How can a small helical protein grip a surface where greasy side chains lie among polar groups, charges and exposed backbone? That is the problem posed by this site on an anti-sigma factor antagonist from Micromonosporaceae. Every structure and every effect on binding described here is computed, with nothing measured.

Target sequence: MQLLIRQTESGTQVRFTLEGEIDLATVGDVRDAVIATLARSRPRSVVLDLALVTFIDSTGIGELVACHKAATVSGAELVLESLSPFVRRQIWATGLLGLFGLPTDSPLGDPDGVR

Starting binder, a 68-residue minibinder: SFDYGGRYFMLYVLRRYAEEGGSYKPAINALENMRRVLLEEREKEPSPEVDDLIKKVEEMIEEFKAKQ

Folding the sequences together gives this model.
């Protein structure tokens, strides 16, 4: 499957809009885009917009963790936005929502802790 | 069915994250969240496999807190 990656910048924030599937076949593209941006722009914030991401597996999640670490080493905060219910449940099941600054008390993302 | 392979891979990911950066607190937080999820899954469908994962997660939390 293909993954489309678009990049926009606003101040010290860089936003990557991802469309498609994040898995073994596509994770390298995400990593390469994030690393290149960290080296060139030295942003303070990196946002991965997942609104159009339809699938993620454990390999994809592991690479997002690696991207988060790379951002942290570079002095930036990496966050995930606009997770579909499926993608959010996959990341919630791994315990990693909090690493990315997301509420951790529900697979549905309600801030009030609805179960 | 429950996919344990992905969960064991995430334990490896979190160990590498903590050890390469020396930053255990975010890894401990993730492990505690994973423990909460696994306990909920065990309530729905008990199994020796989910028990083993919980045990490994708890052991890793204790190890990381000692290194913190």
């Amino acid at each position: 499957m293909q993954l489309l990656i678009r990049q926009t910048e606003s101040g010290t924030q860089v936003r990557f809009t991802l469309e498609g599937e994040i898995d073994l076949a596509t994770v390298g593209d995400v990593r390469d885009a994030v690393i290149a941006t960290l080296a060139r722009s030295r942003p303070r914030s990196v946002v991965l917009d997942l609104a159009l991401v339809t699938f993620i597996d454990s390999t994809g999640i592991g690479e997002l963790v690696a991207c988060h670490k790379a951002a942290t080493v570079s002095g930036a905060e990496l966050v995930l936005e606009s997770l579909s219910p499926f993608v959010r449940r996959q990341i919630w099941a791994t315990g990693l929502l909090g690493l990315f600054g997301l509420p951790t008390d529900s697979p549905l993302g309600d801030p009030d802790g609805v179960r | 069915s429950f996919d344990y392979g992905g969960r064991y891979f995430m334990l490896y990911v979190l160990r590498r994250y903590a050890e390469e950066g020396g930053s255990y607190k975010p890894a401990i937080n993730a492990l505690e969240n994973m423990r909460r999820v696994l306990l909920e899954e065990r309530e729905k469908e008990p199994s020796p496999e989910v028990d083993d994962l919980i045990k490994k997660v708890e052991e890793m939390i204790e190890e990381f807190k000692a290194k913190q």

The binder meets the target with its first and second helices. Each candidate is made from, and compared with, the reference, meaning the best design so far.

Would one anticipate the candidate with Y17S and R36K to bind less well than the starting design?

Prediction: Yes, much weaker binding is anticipated. The binder's Tyr17, in the first helix, lies against target Val65, Lys69 and Leu99, while its Arg36, in the second, hydrogen-bonds to the backbone of target Thr104. The candidate cannot be placed reliably on the target, and losing either the ring or the guanidinium group could be responsible.

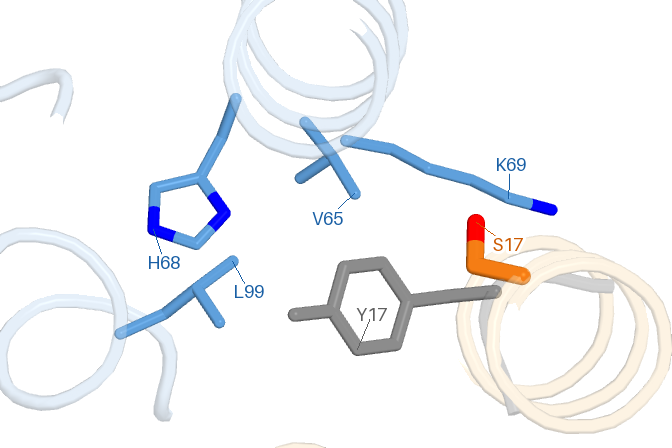
Y17S overlaid on the reference pose near target Val65, His68, Lys69 and Leu99, with the old side chain gray, the new one orange and target residues blue. In every panel, a dashed line is a polar contact in that particular model; the text counts only contacts that most of the models share.

Does A30S sacrifice binding strength?

Prediction: Yes, modelled strength is sacrificed. Ala30, in the binder's second helix, only grazes target Thr94, Gly95 and Leu96, yet serine leaves the binding mode uncertain. A hydroxyl may be costly to bury here without a partner.

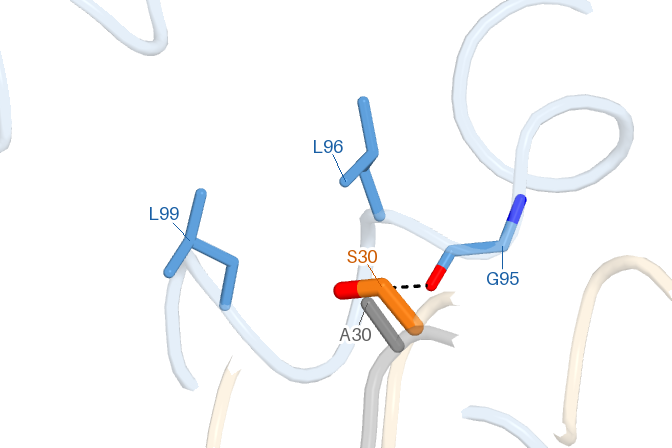
A30S beside target Gly95, Leu96 and Leu99.

Should A30Q go into the affinity-maturation round?

Prediction: No; it is expected to undermine binding severely. Alanine's light contact gives way to a complex with no dependable arrangement. Serine and glutamine are both larger and more polar than alanine, which suggests a tight, water-poor spot.

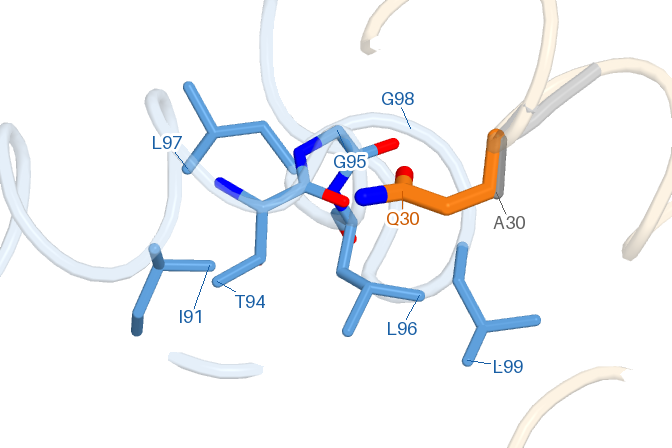
A30Q overlaid on the reference pose near target Ile91 and Thr94 through Leu99.

Is R36Q favourable or unfavourable for binding?

Prediction: Strongly unfavourable in the model. Glutamine is shorter than the binder's Arg36 and uncharged, so it may fail to reach the backbone of target Thr104. No trustworthy structure emerges to confirm this.

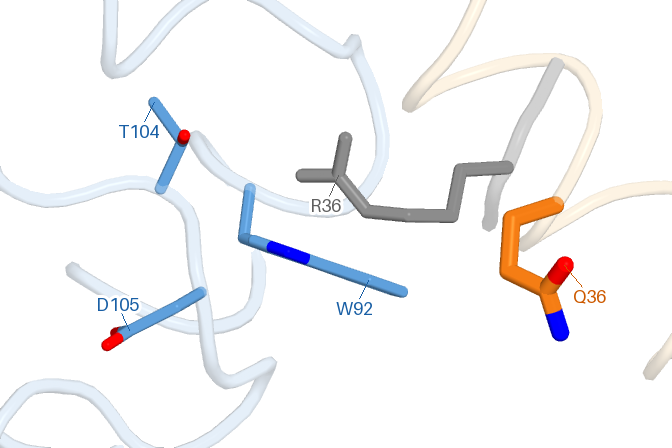
R36Q with target Trp92, Thr104 and Asp105.

After V13Q and M34F, how well does this binder bind?

Prediction: Probably far better than before, and both mutations enter the reference. In the binder's first helix, Gln13 covers target Gly62 and Val65 as valine does. In the second, Phe34 keeps methionine's contact with target Thr94 and adds Ala93, perhaps because a flat ring covers more surface.

The binder's Phe9 also shifts from target Ser58 to Thr59 and Gly62, its Met10 leaves Ser58 and Ile61, and its Asp3 nears target Asp57. Neither mutation can be credited alone.

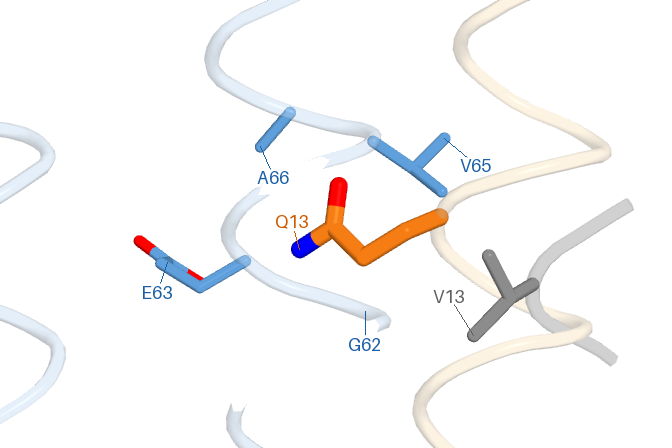
V13Q with target Gly62, Glu63, Val65 and Ala66.

Is binding to the target worse or better with Y17Q?

Prediction: Far worse, as computed. The binder's Tyr17 now rests on target His68, Lys69 and Leu99, and with glutamine no convincing complex forms. Glutamine can hydrogen-bond, but presumably cannot replace the broad aromatic face.

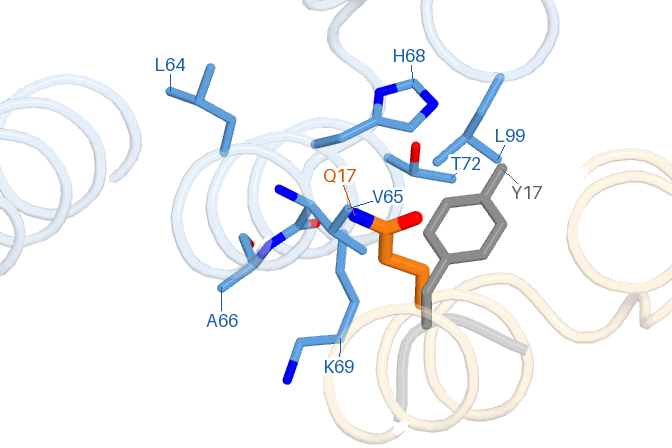
Y17Q overlaid on the reference pose near target Val65, His68, Lys69 and Leu99.

Would one anticipate weaker binding from Y17A together with V37I?

Prediction: Yes, far weaker binding is anticipated. Alanine removes the binder's Tyr17 ring, while isoleucine enlarges its Val37, which sits in the second helix against target Trp92 and Ala93. The docking becomes uncertain. Ring loss is a plausible cause given Y17Q, but isoleucine's share is unknown.

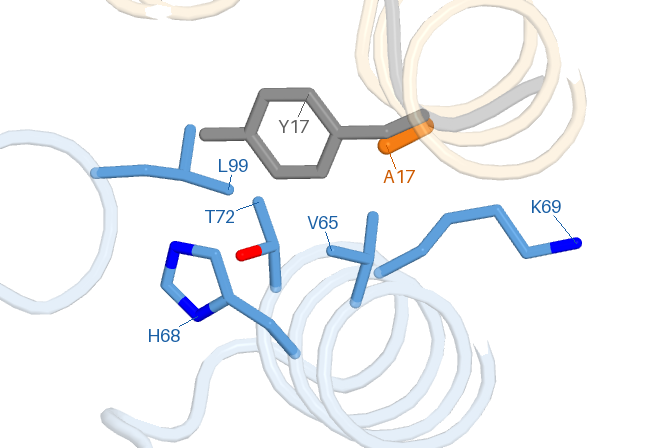
Y17A overlaid on the reference pose near target Val65, His68, Lys69, Thr72 and Leu99.

Does L14D sacrifice binding strength?

Prediction: Yes, a great deal of predicted strength is lost. Leu14, in the binder's first helix, nestles against target Leu96, and the aspartate candidate finds no reliable fit. Stripping water from a carboxylate to set it beside leucine is likely expensive.

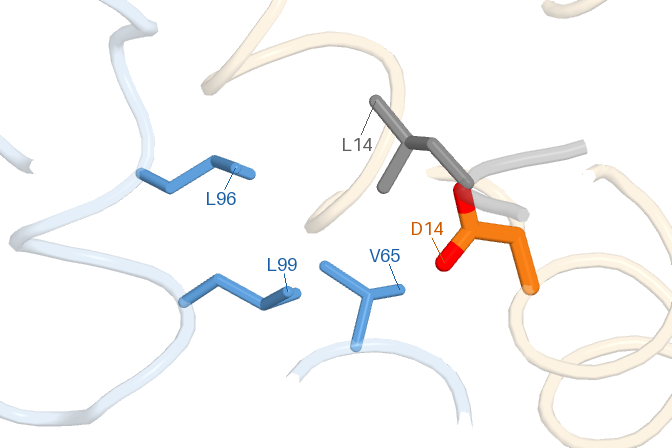
L14D overlaid on the reference pose near target Val65, Leu96 and Leu99.

Should R7L go into the affinity-maturation round?

Prediction: Yes; it seems to boost modelled binding, and it joins the reference. Arg7, early in the binder's first helix, hydrogen-bonds to the backbone of target Ala93 in the starting design, but by now merely brushes Ser58. Leu7 packs against that serine and hydrogen-bonds to it through its own backbone. A compact, nonpolar side chain may let the helix settle closer.

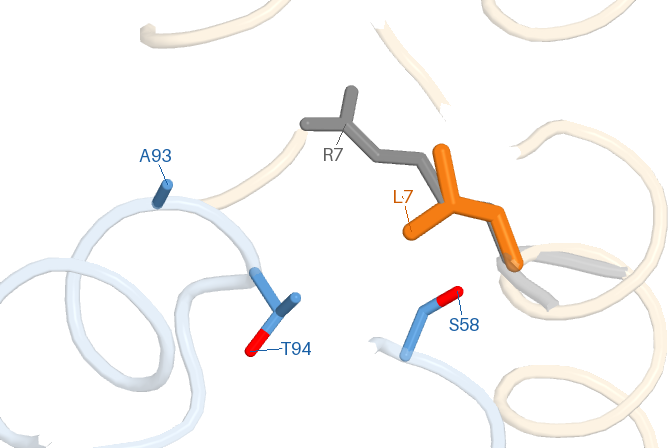
R7L with target Ser58, Ala93 and Thr94.

Is D3S favourable or unfavourable for binding?

Prediction: Highly unfavourable, by calculation. Asp3, in the binder's opening loop, lies near the like charge of target Asp57, but also makes a backbone hydrogen bond to Ser58. Ser3 removes the charge and loses the bond. The binder's Phe2 gains contact with target Asp57, Ser58 and Gln90, while its Leu14 loses Leu99. The original loop arrangement apparently matters more than relieving the repulsion.

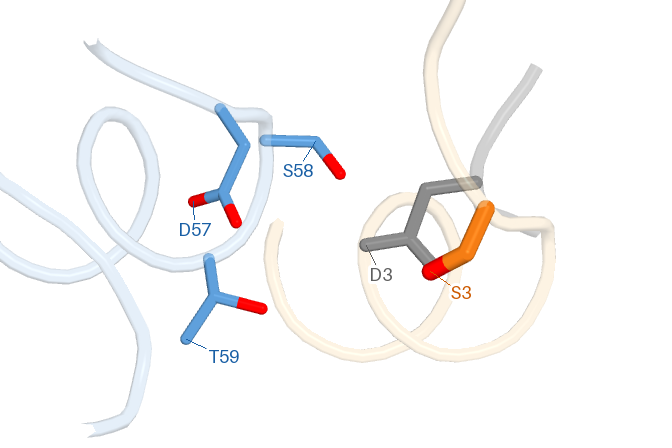
D3S with target Asp57, Ser58 and Thr59.

After Y17N and V37M, how well does this binder bind?

Prediction: Probably far less well than before. Asparagine offers less surface than the binder's Tyr17 to target His68, Lys69 and Leu99, and methionine puts a longer chain where its Val37 meets Trp92 and Ala93. No clear binding mode results. The effects cannot be separated, though every candidate lacking Tyr17 has fared badly.

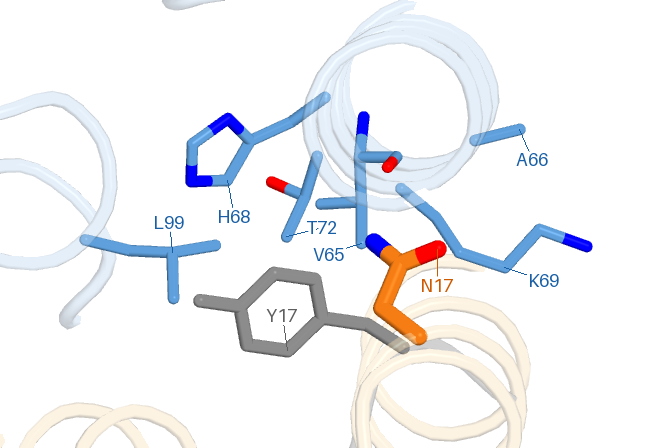
Y17N overlaid on the reference pose near target Val65, His68, Lys69 and Leu99.

Is binding to the target worse or better with E20D?

Prediction: Better in the model, so the reference takes on Asp20. At this position in the binder's first helix, both acids lie against target Lys69 and form a salt bridge with it. The binder's Arg16, however, no longer holds its positive charge close to that lysine. Reduced repulsion may help, as may a shorter side chain with less freedom to lose.

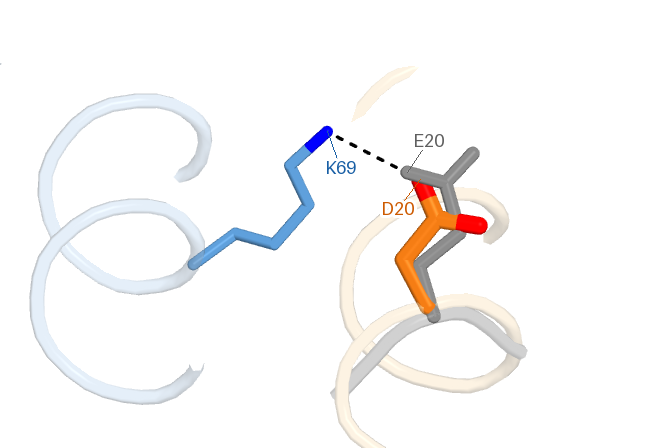
E20D with target Lys69.

Would one anticipate the candidate with A27I and F34Q to bind less well than the reference?

Prediction: Yes, a large drop is anticipated. In the binder's second helix, Ala27 skims target Leu99, whereas Ile27 has no lasting contact. The binder's Phe34 rests on target Thr94, whereas Gln34 only grazes Ala93 and Thr94. Its Asp3 and Leu7 also lose their hydrogen bonds to target Ser58, and its Arg16 returns toward Lys69, suggesting a shift across the interface.

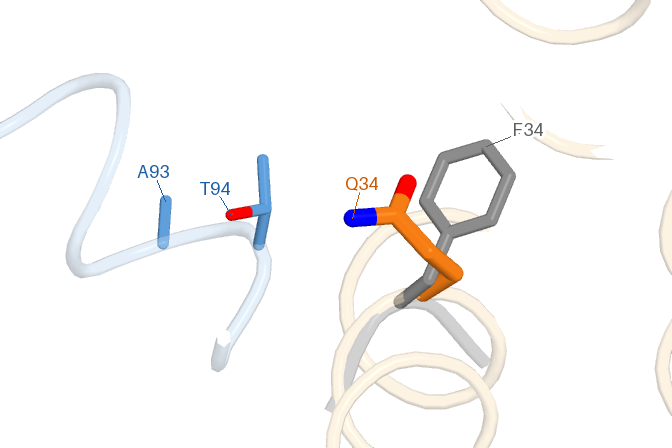
F34Q near target Ala93 and Thr94, with the reference binder overlaid on the candidate's pose.

Does F34R sacrifice binding strength?

Prediction: Yes, expected strength falls sharply. The binder's Arg34 gives up the ring's packing on target Thr94 and finds no steady partner, perhaps because its charge prefers water. Again the binder's Asp3 and Leu7 release target Ser58, so position 34 may help seat the first helix too.

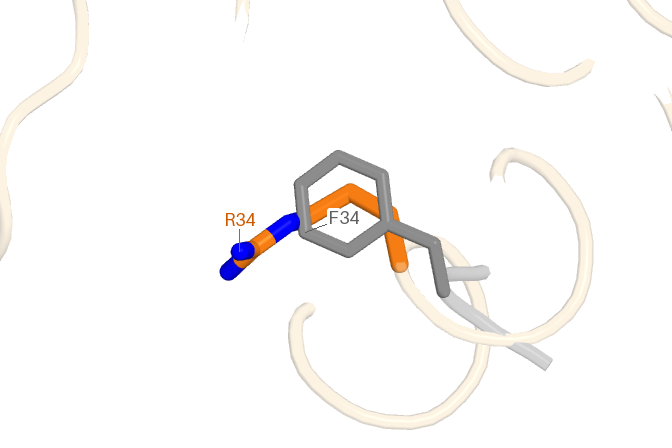
F34R with the reference binder overlaid on the candidate's pose and no target residue close enough to draw.

Should G6Y go into the affinity-maturation round?

Prediction: No; it seems to undermine computed binding badly. Gly6, in the binder's first helix, just reaches target Ser58 and Thr59. With tyrosine the complex is poorly defined, plausibly because there is no room for a ring.

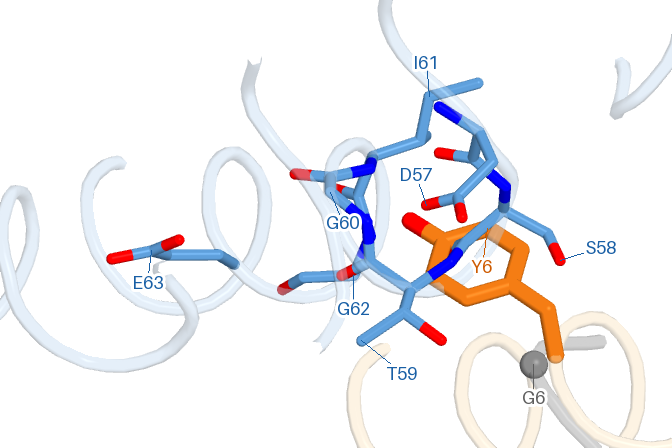
G6Y overlaid on the reference pose near target Asp57 through Glu63.

Is F34Q alone favourable or unfavourable for binding?

Prediction: Very unfavourable, as modelled. Without the binder's Phe34 ring against target Thr94, no credible placement emerges. Glutamine is therefore damaging even without A27I and, like arginine, is probably too polar for this spot.

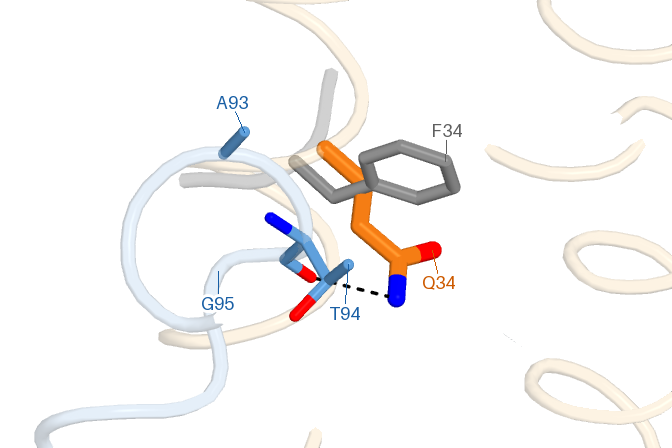
F34Q with target Ala93, Thr94 and Gly95.

After R16S, how well does this binder bind?

Prediction: Probably about as well as before, and the reference stands. Arg16, in the binder's first helix, hardly meets target Lys69. Ser16 hydrogen-bonds to it, but the binder's Leu14 loses contact with target Leu99. These changes may cancel, or an exposed hydrogen bond may simply be worth little.

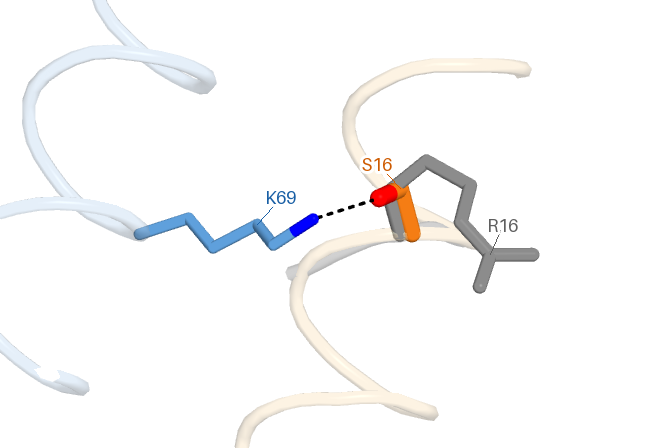
R16S with target Lys69.

The best design overall carries R7L, V13Q, E20D and M34F. It is predicted to bind far better than the start, with a confidently modelled interface.

Final sequence: SFDYGGLYFMLYQLRRYAEDGGSYKPAINALENFRRVLLEEREKEPSPEVDDLIKKVEEMIEEFKAKQ

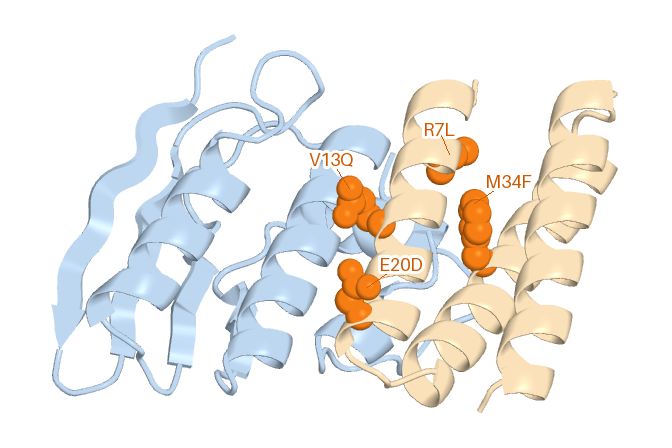
The whole final complex, with the target pale blue, the binder pale orange and the side chains that differ from the start as orange spheres.

The predictions favour a binder with a largely nonpolar centre: Tyr17 against target His68, Lys69 and Leu99, Leu14 against Leu96 and Leu99, and Phe34 against Thr94. Around these, the binder's Phe9, Met10 and Gln13 cover the region of target Gly62, its Asn33 meets Gly95, and its Val37 meets Trp92 and Ala93, although none of these is tested alone.

At the edges, they favour binder Asp3 and Leu7 making backbone hydrogen bonds to target Ser58, a short acid at binder position 20 paired with target Lys69, and arginine retained at binder position 36. Position 16 accepts arginine or serine. The binder changes to avoid are removing the ring at 17, placing an acid at 14, putting polar or charged side chains at 34, adding bulk at 6, making 30 larger and more polar, and trading Asp3 for serine merely to remove a like charge.